# Shaping a minibinder for a nuclear transport factor 2 family protein

A glutamate stands beside a patch of phenylalanines on the strands of our target, a nuclear transport factor 2 family protein from Hyphomicrobiales. An 87-residue helical minibinder is modelled across both features. Every structure and binding outcome here comes from computation, not measurement.

Target sequence: MPDLSKRSTAEVLADHLRCRIAGEVEQDIERNYAPDVVVMTAKGMKKGHAAVRDFAKMLVGHVPPGYEFPMKLIEGPFAFIEWRAREPGRSVEDGADSFVVQDGKIVFQSIHYSLQETMPG

Starting binder: SAEEVKRQIAEALDAFDALLERADRAPDSIDLRDIFFGVLEYGQLRSAAVYLERNFPDDPEVREQLERMRELKPRFFEVLQRIMRAR

Here is the predicted structure of the unmutated complex.
Amino acid sequence: MPDLSKRSTAEVLADHLRCRIAGEVEQDIERNYAPDVVVMTAKGMKKGHAAVRDFAKMLVGHVPPGYEFPMKLIEGPFAFIEWRAREPGRSVEDGADSFVVQDGKIVFQSIHYSLQETMPG
Amino acid sequence: SAEEVKRQIAEALDAFDALLERADRAPDSIDLRDIFFGVLEYGQLRSAAVYLERNFPDDPEVREQLERMRELKPRFFEVLQRIMRAR
């Protein structure tokens, strides 16, 4: 069994994004998130795999397919991404997430995005 | 309203300038809360910028704020990387 605890921050981020793009929510949680992970948004803070699962399921229903990542930054245990997702009639133009990775698992994630429901003409 | 969004951007830009100045002057005073609050504020700035650019692209004040934000981005992430590297 591969030892996931030895993965670099870059390897964890890459696997997380792969899972997110593929819609593999439970695999992402098991492989990439600490059981006591903290997730922070503008509305506050939630903790644990249940919080991650709830948020991931909401994203799967809201966010169009075709994720793009115009910026990724990794420095030590810290990762930051800018992301977007577009389809006719719906888009996210402003995705911004940060991550802290410890022992091959995400222990903290902040998430920001807004859904735009009218495409510019 | 556009005026409320412009005010929010101005306040956020001032807060970022203060954070960046403190990071230069007293880097040991910056903790992880400052960084994560900064990242959330940066996300809010991105949302406001999308709104203003989409709805008021020819407004000179909007163009000026968007330019300040473009200049802010590399400064903020350079400071963030420096602080995270030092830890």

That glutamate, target E82, meets binder Y42 and R46 from helix 2 and K73 from helix 3. Each variant is compared with the template, the best design so far. All substitutions are in the binder.

## Q44->E, K73->R and Q81->R

What do Q44->E, K73->R and Q81->R do to predicted affinity? They raise it, and all enter the template.

Each position keeps its target partners: 44 lies against H112, 73 forms a salt bridge with E82, and 81 touches L73 and E75. Binder I35 also gains contact with target F78. A positive charge near target E75 may help, but no substitution is tested alone.

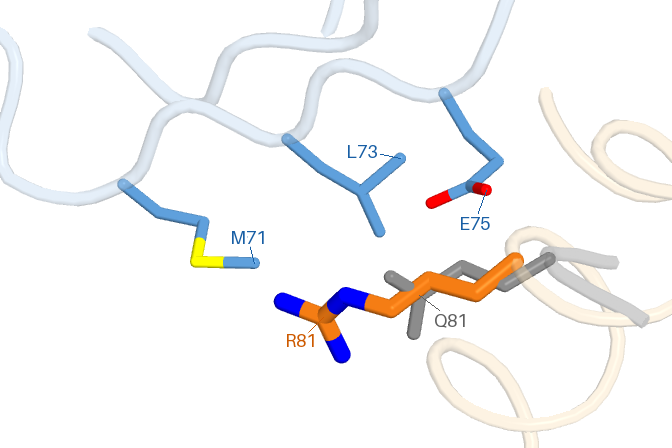
Q81->R near target M71, L73 and E75, with the old side chain gray, the new one orange and target residues blue. The close-ups each come from a single predicted structure, whose polar contacts are dashed; some don't hold up in repeat predictions, and the text doesn't count them.

## F77->L

Does F77->L weaken the interaction? No, the predicted interaction tightens, and the template takes L77.

On helix 3, the phenylalanine touches target M71, L73 and F80, while the leucine here touches only F80. Binder Y42 now rests against target E82 and binder L80 against target F80, although binder V50 leaves target E93. The smaller hydrophobic side chain may let its neighbours settle closer.

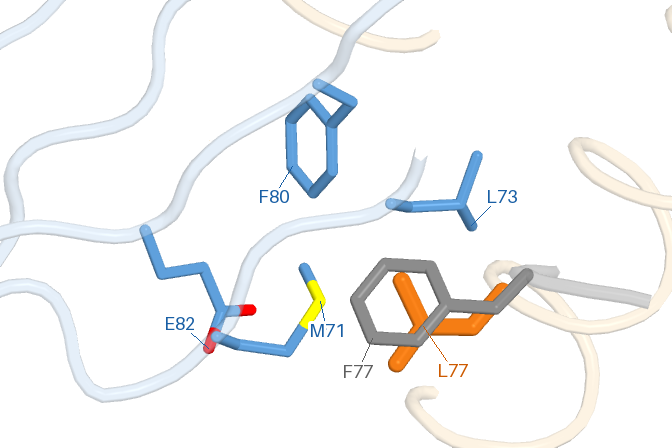
F77->L with target M71, L73, F80 and E82.

## R46->M, V50->A and R81->K

Will the target be bound less tightly after R46->M, V50->A and R81->K? Yes, far less tightly in the prediction, so the template stands.

Binder R46 pairs with target E82 and hydrogen-bonds to the backbone of target E93 and D94, which a methionine side chain cannot do. Binder V50 touches target Q116, and binder R81 touches target L73 and E75. The variant has no reliable placement, so blaming the loss of R46 is an inference.

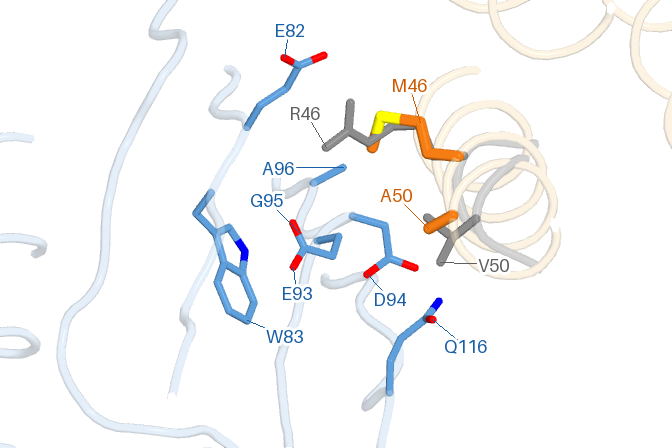
R46->M and V50->A with target E82, E93, D94 and Q116.

## V39->P, R81->K and M84->R

Would V39->P, R81->K and M84->R hurt the binder's grip? Yes, predicted binding weakens greatly, and none is kept.

In the template, binder V39 meets target F80 and S98, R81 meets target L73 and E75, and M84 meets target F78. The variant's position is uncertain. Proline may distort helix 2, and arginine at 84 may suit its aromatic neighbour less than methionine does.

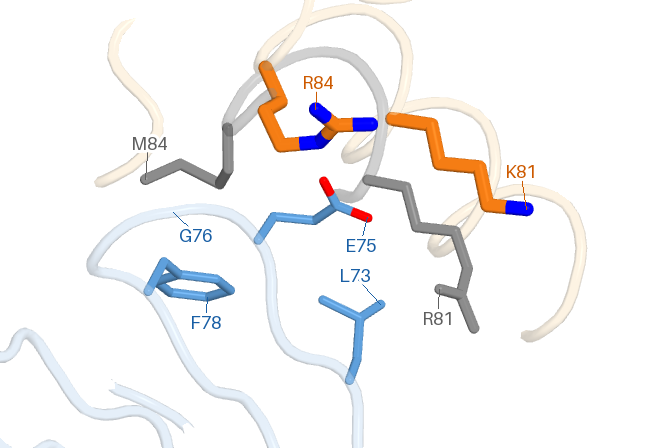
M84->R and R81->K laid onto the template's pose, near target L73, E75 and F78.

## I35->V, F36->V and R54->Q

What happens to affinity with I35->V, F36->V and R54->Q? It is predicted to fall sharply, leaving the template unchanged.

All lie on helix 2. Position 35 still touches target F78, but position 36 loses target F78 and V100, keeping only F108. Position 54 gives up hydrogen bonds to target Q116 and the E117 backbone, and merely grazes Q116. Lost hydrophobic coverage and lost polar contacts could both contribute.

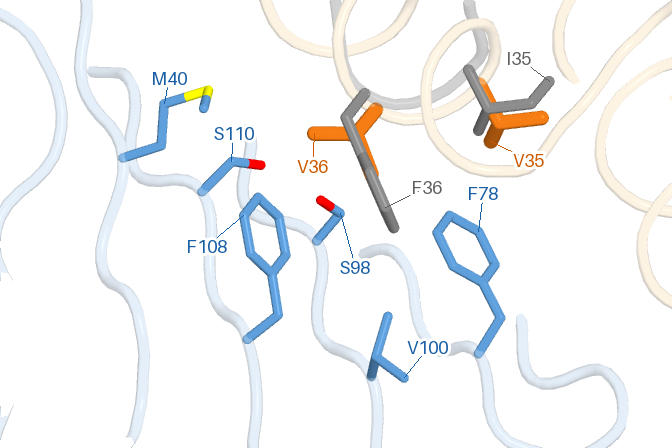
F36->V and I35->V with target F78, V100 and F108.

## Y42->F, L80->R and R81->E

Do Y42->F, L80->R and R81->E weaken the interaction? Yes, the modelled interaction is much weaker, and they are dropped.

No dependable complex emerges, but the old contacts suggest reasons. Position 42 loses the hydroxyl that bonds to target E82. Position 80 brings charge among target L73, F78 and F80, and position 81 turns negative beside target E75.

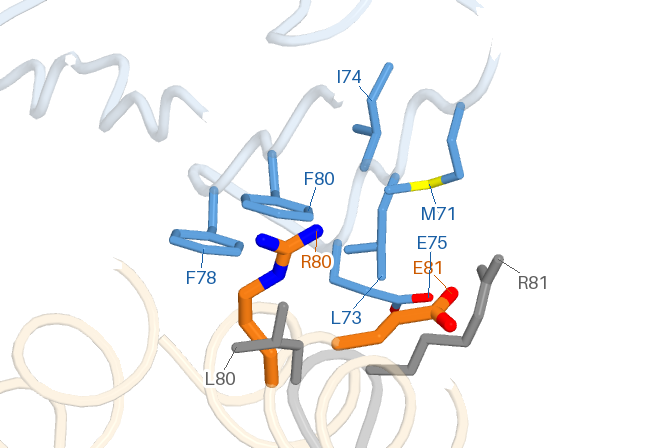
L80->R and R81->E laid onto the template's pose, near target L73, E75, F78 and F80.

## V39->R, L40->A and R85->Q

Will the target be held less tightly after V39->R, L40->A and R85->Q? Yes, the predicted hold is far looser, so the template stays.

The variant cannot be placed with confidence. Arginine may crowd the spot valine occupies against target F80 and S98. Alanine offers less than leucine to target M40 and S110, and glutamine cannot keep the salt bridge to target E75.

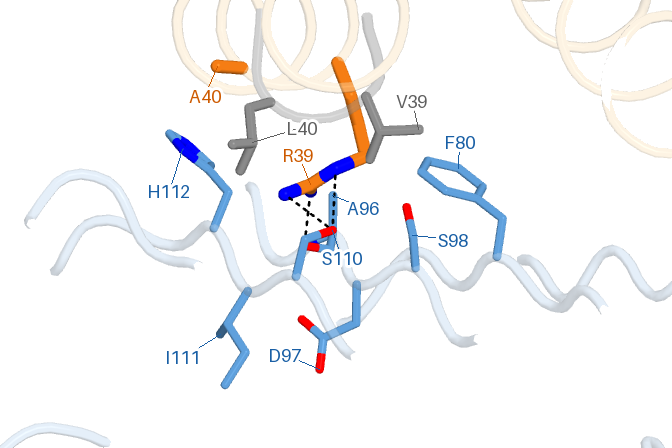
V39->R and L40->A with target F80, S98 and S110.

## L40->F, L77->V and R81->W

Would L40->F, L77->V and R81->W loosen the binder's grip? Yes, computed binding is far weaker, and none carries forward.

Bulky rings replace side chains that meet target M40 and S110 (position 40) and target L73 and E75 (position 81). Valine shortens the side chain facing target F80. Poor fit is plausible, though there is no trustworthy arrangement to inspect.

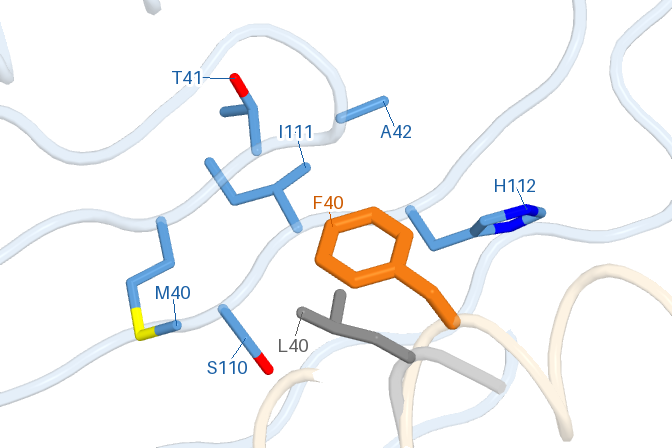
L40->F with target M40, T41, S110 and H112.

## L32->F

What does L32->F do to predicted affinity? It lowers it, and the template keeps L32.

Neither side chain at this helix 2 position contacts the target steadily. Farther along the helix, binder R54 loses its hydrogen bond to the backbone of target E117, but the contacts do not explain the connection.

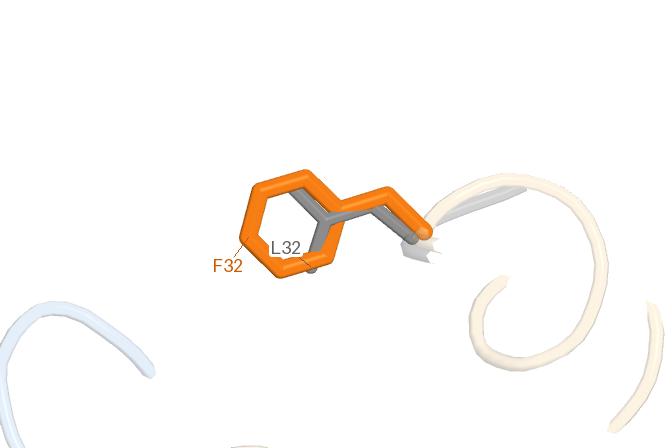
L32->F, with no target residue near enough to draw.

## R22->E, L40->M and Q65->L

Do R22->E, L40->M and Q65->L weaken the interaction? No, it is predicted to tighten, and this variant becomes the template.

Binder L40 touches target M40 and S110, whereas the new methionine reaches target M40, T41, I111 and H112. Its flexible, unbranched chain may follow this surface better. Positions 22 (helix 1) and 65 (helix 3) make no lasting target contact but could contribute indirectly. Binder F76 gains target F80, while binder Y42 and R81 lose close packing with target E82 and E75, respectively.

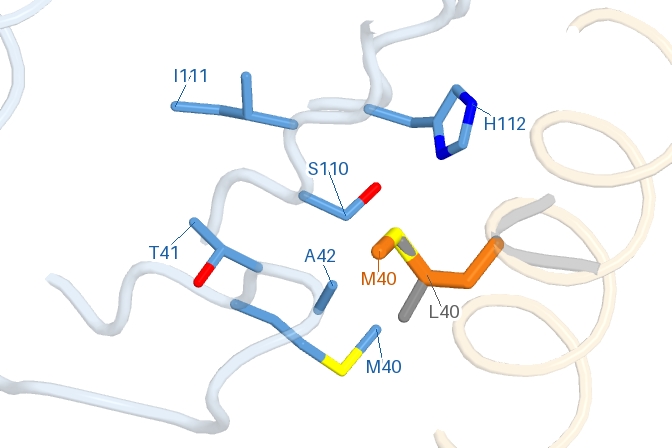
L40->M with target M40, T41, I111 and H112.

## S47->G

Will the target be bound less tightly after S47->G? Yes, predicted binding weakens, so S47 stays.

The serine hydrogen-bonds to target D94 and H112, whereas glycine makes a backbone hydrogen bond to target Q116. Binder F36 gains target S98, and binder R54 forms a salt bridge with target E93. These gains apparently fail to offset the missing hydroxyl, and glycine may also destabilize helix 2.

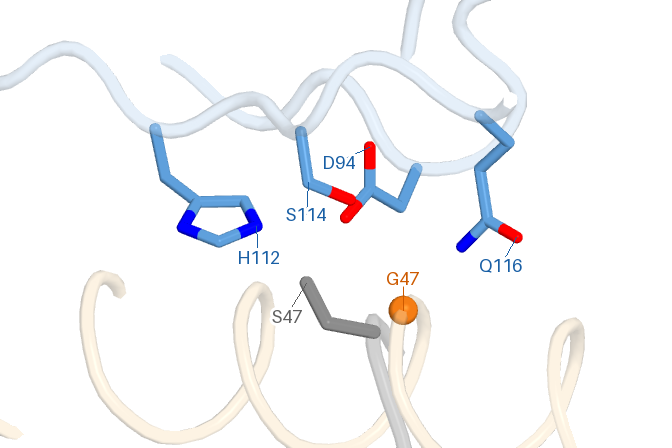
S47->G with target D94, H112, S114 and Q116.

## D31->S, F36->M and E78->P

Would D31->S, F36->M and E78->P hurt the grip? Yes, binding is expected to suffer badly, and the template is retained.

Position 36 loses the ring that lies against target F78, V100 and F108. Binder D31, in a loop, and E78 have no regular target partners, but proline could kink helix 3. Where the variant would sit is unresolved.

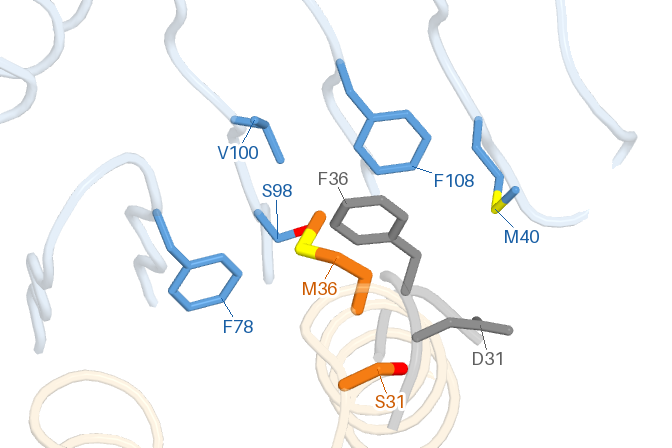
F36->M and D31->S with target F78, V100 and F108.

## G43->S, L77->G and R81->M

How do G43->S, L77->G and R81->M affect affinity? Predicted affinity drops steeply, and all are discarded.

The backbone of binder G43 hydrogen-bonds to target H112, a close approach that a side chain might obstruct. Glycine at 77 removes the side chain now covering target M71, L73 and F80, and position 81, against target L73, loses its charge. No convincing complex is available to separate these effects.

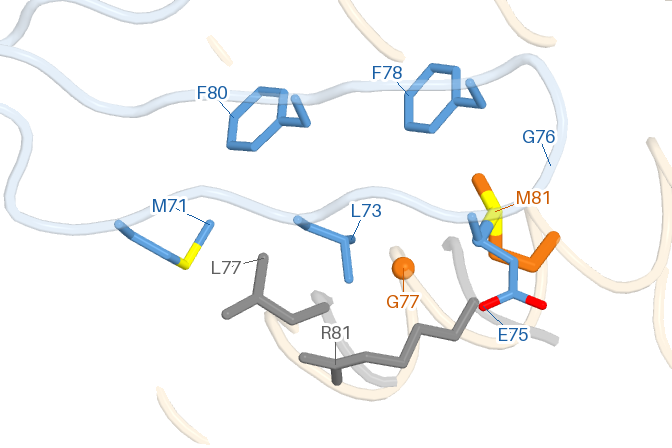
L77->G and R81->M with target M71, L73, E75 and F80.

## R33->A, V39->I and V62->A

Do R33->A, V39->I and V62->A weaken the interaction? No, the modelled interaction tightens, and all join the template.

Isoleucine at 39 keeps target F80 and S98 and adds F78, while binder F36 gains target S98. The extra carbon plausibly fills space beside the target's rings. Positions 33 and 62 lack steady target contacts before and after, though their alanines may favor the helices.

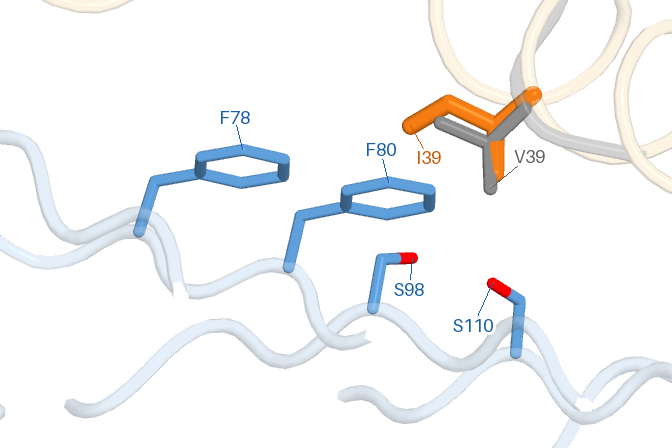
V39->I with target F78, F80, S98 and S110.

## Y42->N

Will the target be held less tightly after Y42->N? Yes, far less tightly by prediction, so Y42 remains.

Tyrosine lays its ring against target F80 and hydrogen-bonds to target E82. Asparagine is probably too short to do both jobs, and this substitution alone leaves the binder without a reliable placement.

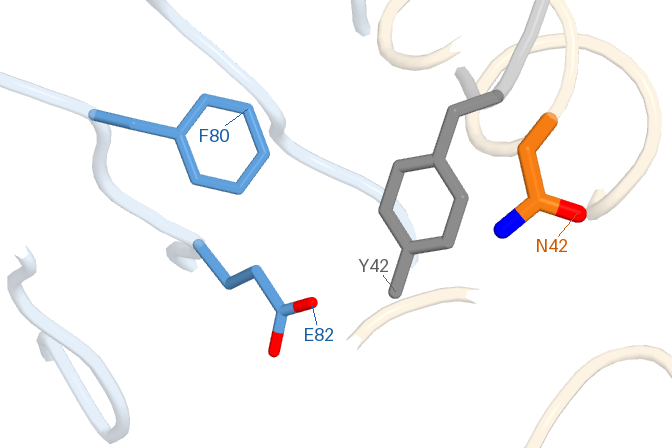
Y42->N laid onto the template's pose, near target F80 and E82.

## R73->N, L77->Q and R85->K

Would R73->N, L77->Q and R85->K hurt the binder's grip? Yes, predicted binding is much weaker, and the template stands.

Asparagine cannot keep the salt bridge to target E82, and glutamine puts a polar group where leucine meets target M71 and F80. Lysine could still pair with target E75, but the modelled arrangement is too uncertain to tell.

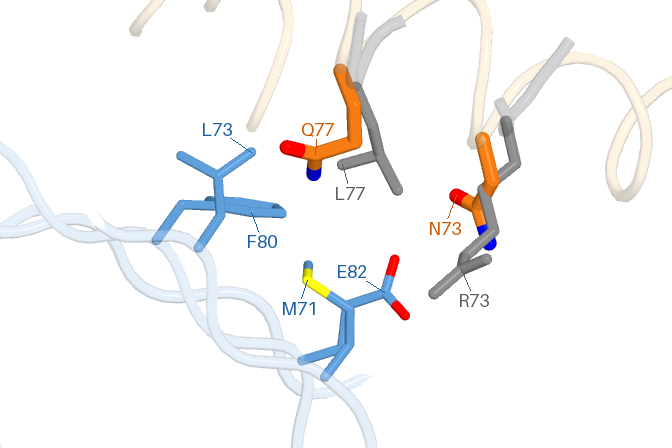
L77->Q and R73->N laid onto the template's pose, near target M71, F80 and E82.

## What this target wants

The best design carries R22->E, R33->A, V39->I, L40->M, Q44->E, V62->A, Q65->L, K73->R, F77->L and Q81->R. It is predicted to bind far better than the starting binder, with a confidently modelled interface.

Final binder: SAEEVKRQIAEALDAFDALLEEADRAPDSIDLADIFFGIMEYGELRSAAVYLERNFPDDPEARELLERMRELRPRFLEVLRRIMRAR

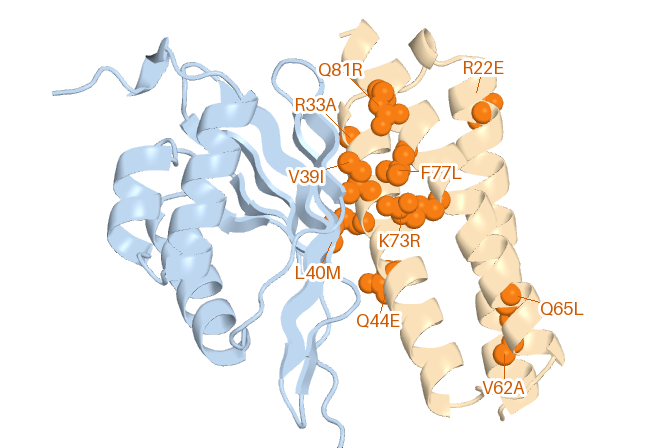
The final complex, with the target pale blue, the binder pale orange and side chains changed from the start as orange spheres.

The predictions favor hydrophobic cover around target F78 and F80: an aromatic ring at binder 36, isoleucine at 39, leucines at 77 and 80, and methionine at 84. Flexible methionine at binder 40 extends that cover to target M40 and T41.

They also favor polar partners around the patch. Binder Y42, R46 and R73 surround target E82, and arginines at 81 and 85 face target E75. Binder G43 and S47 bond to target H112, and binder R54 reaches target Q116 and E117.

At the interface, only the preferences for Y42, S47 and L77 rest on single substitutions; the rest are inferred from grouped changes and contacts. With that caution, the predictions disfavor prolines or new glycines in the helices, charged or polar groups on the hydrophobic patch, smaller side chains at 36 and 42, and removal of the charges facing the target's glutamates.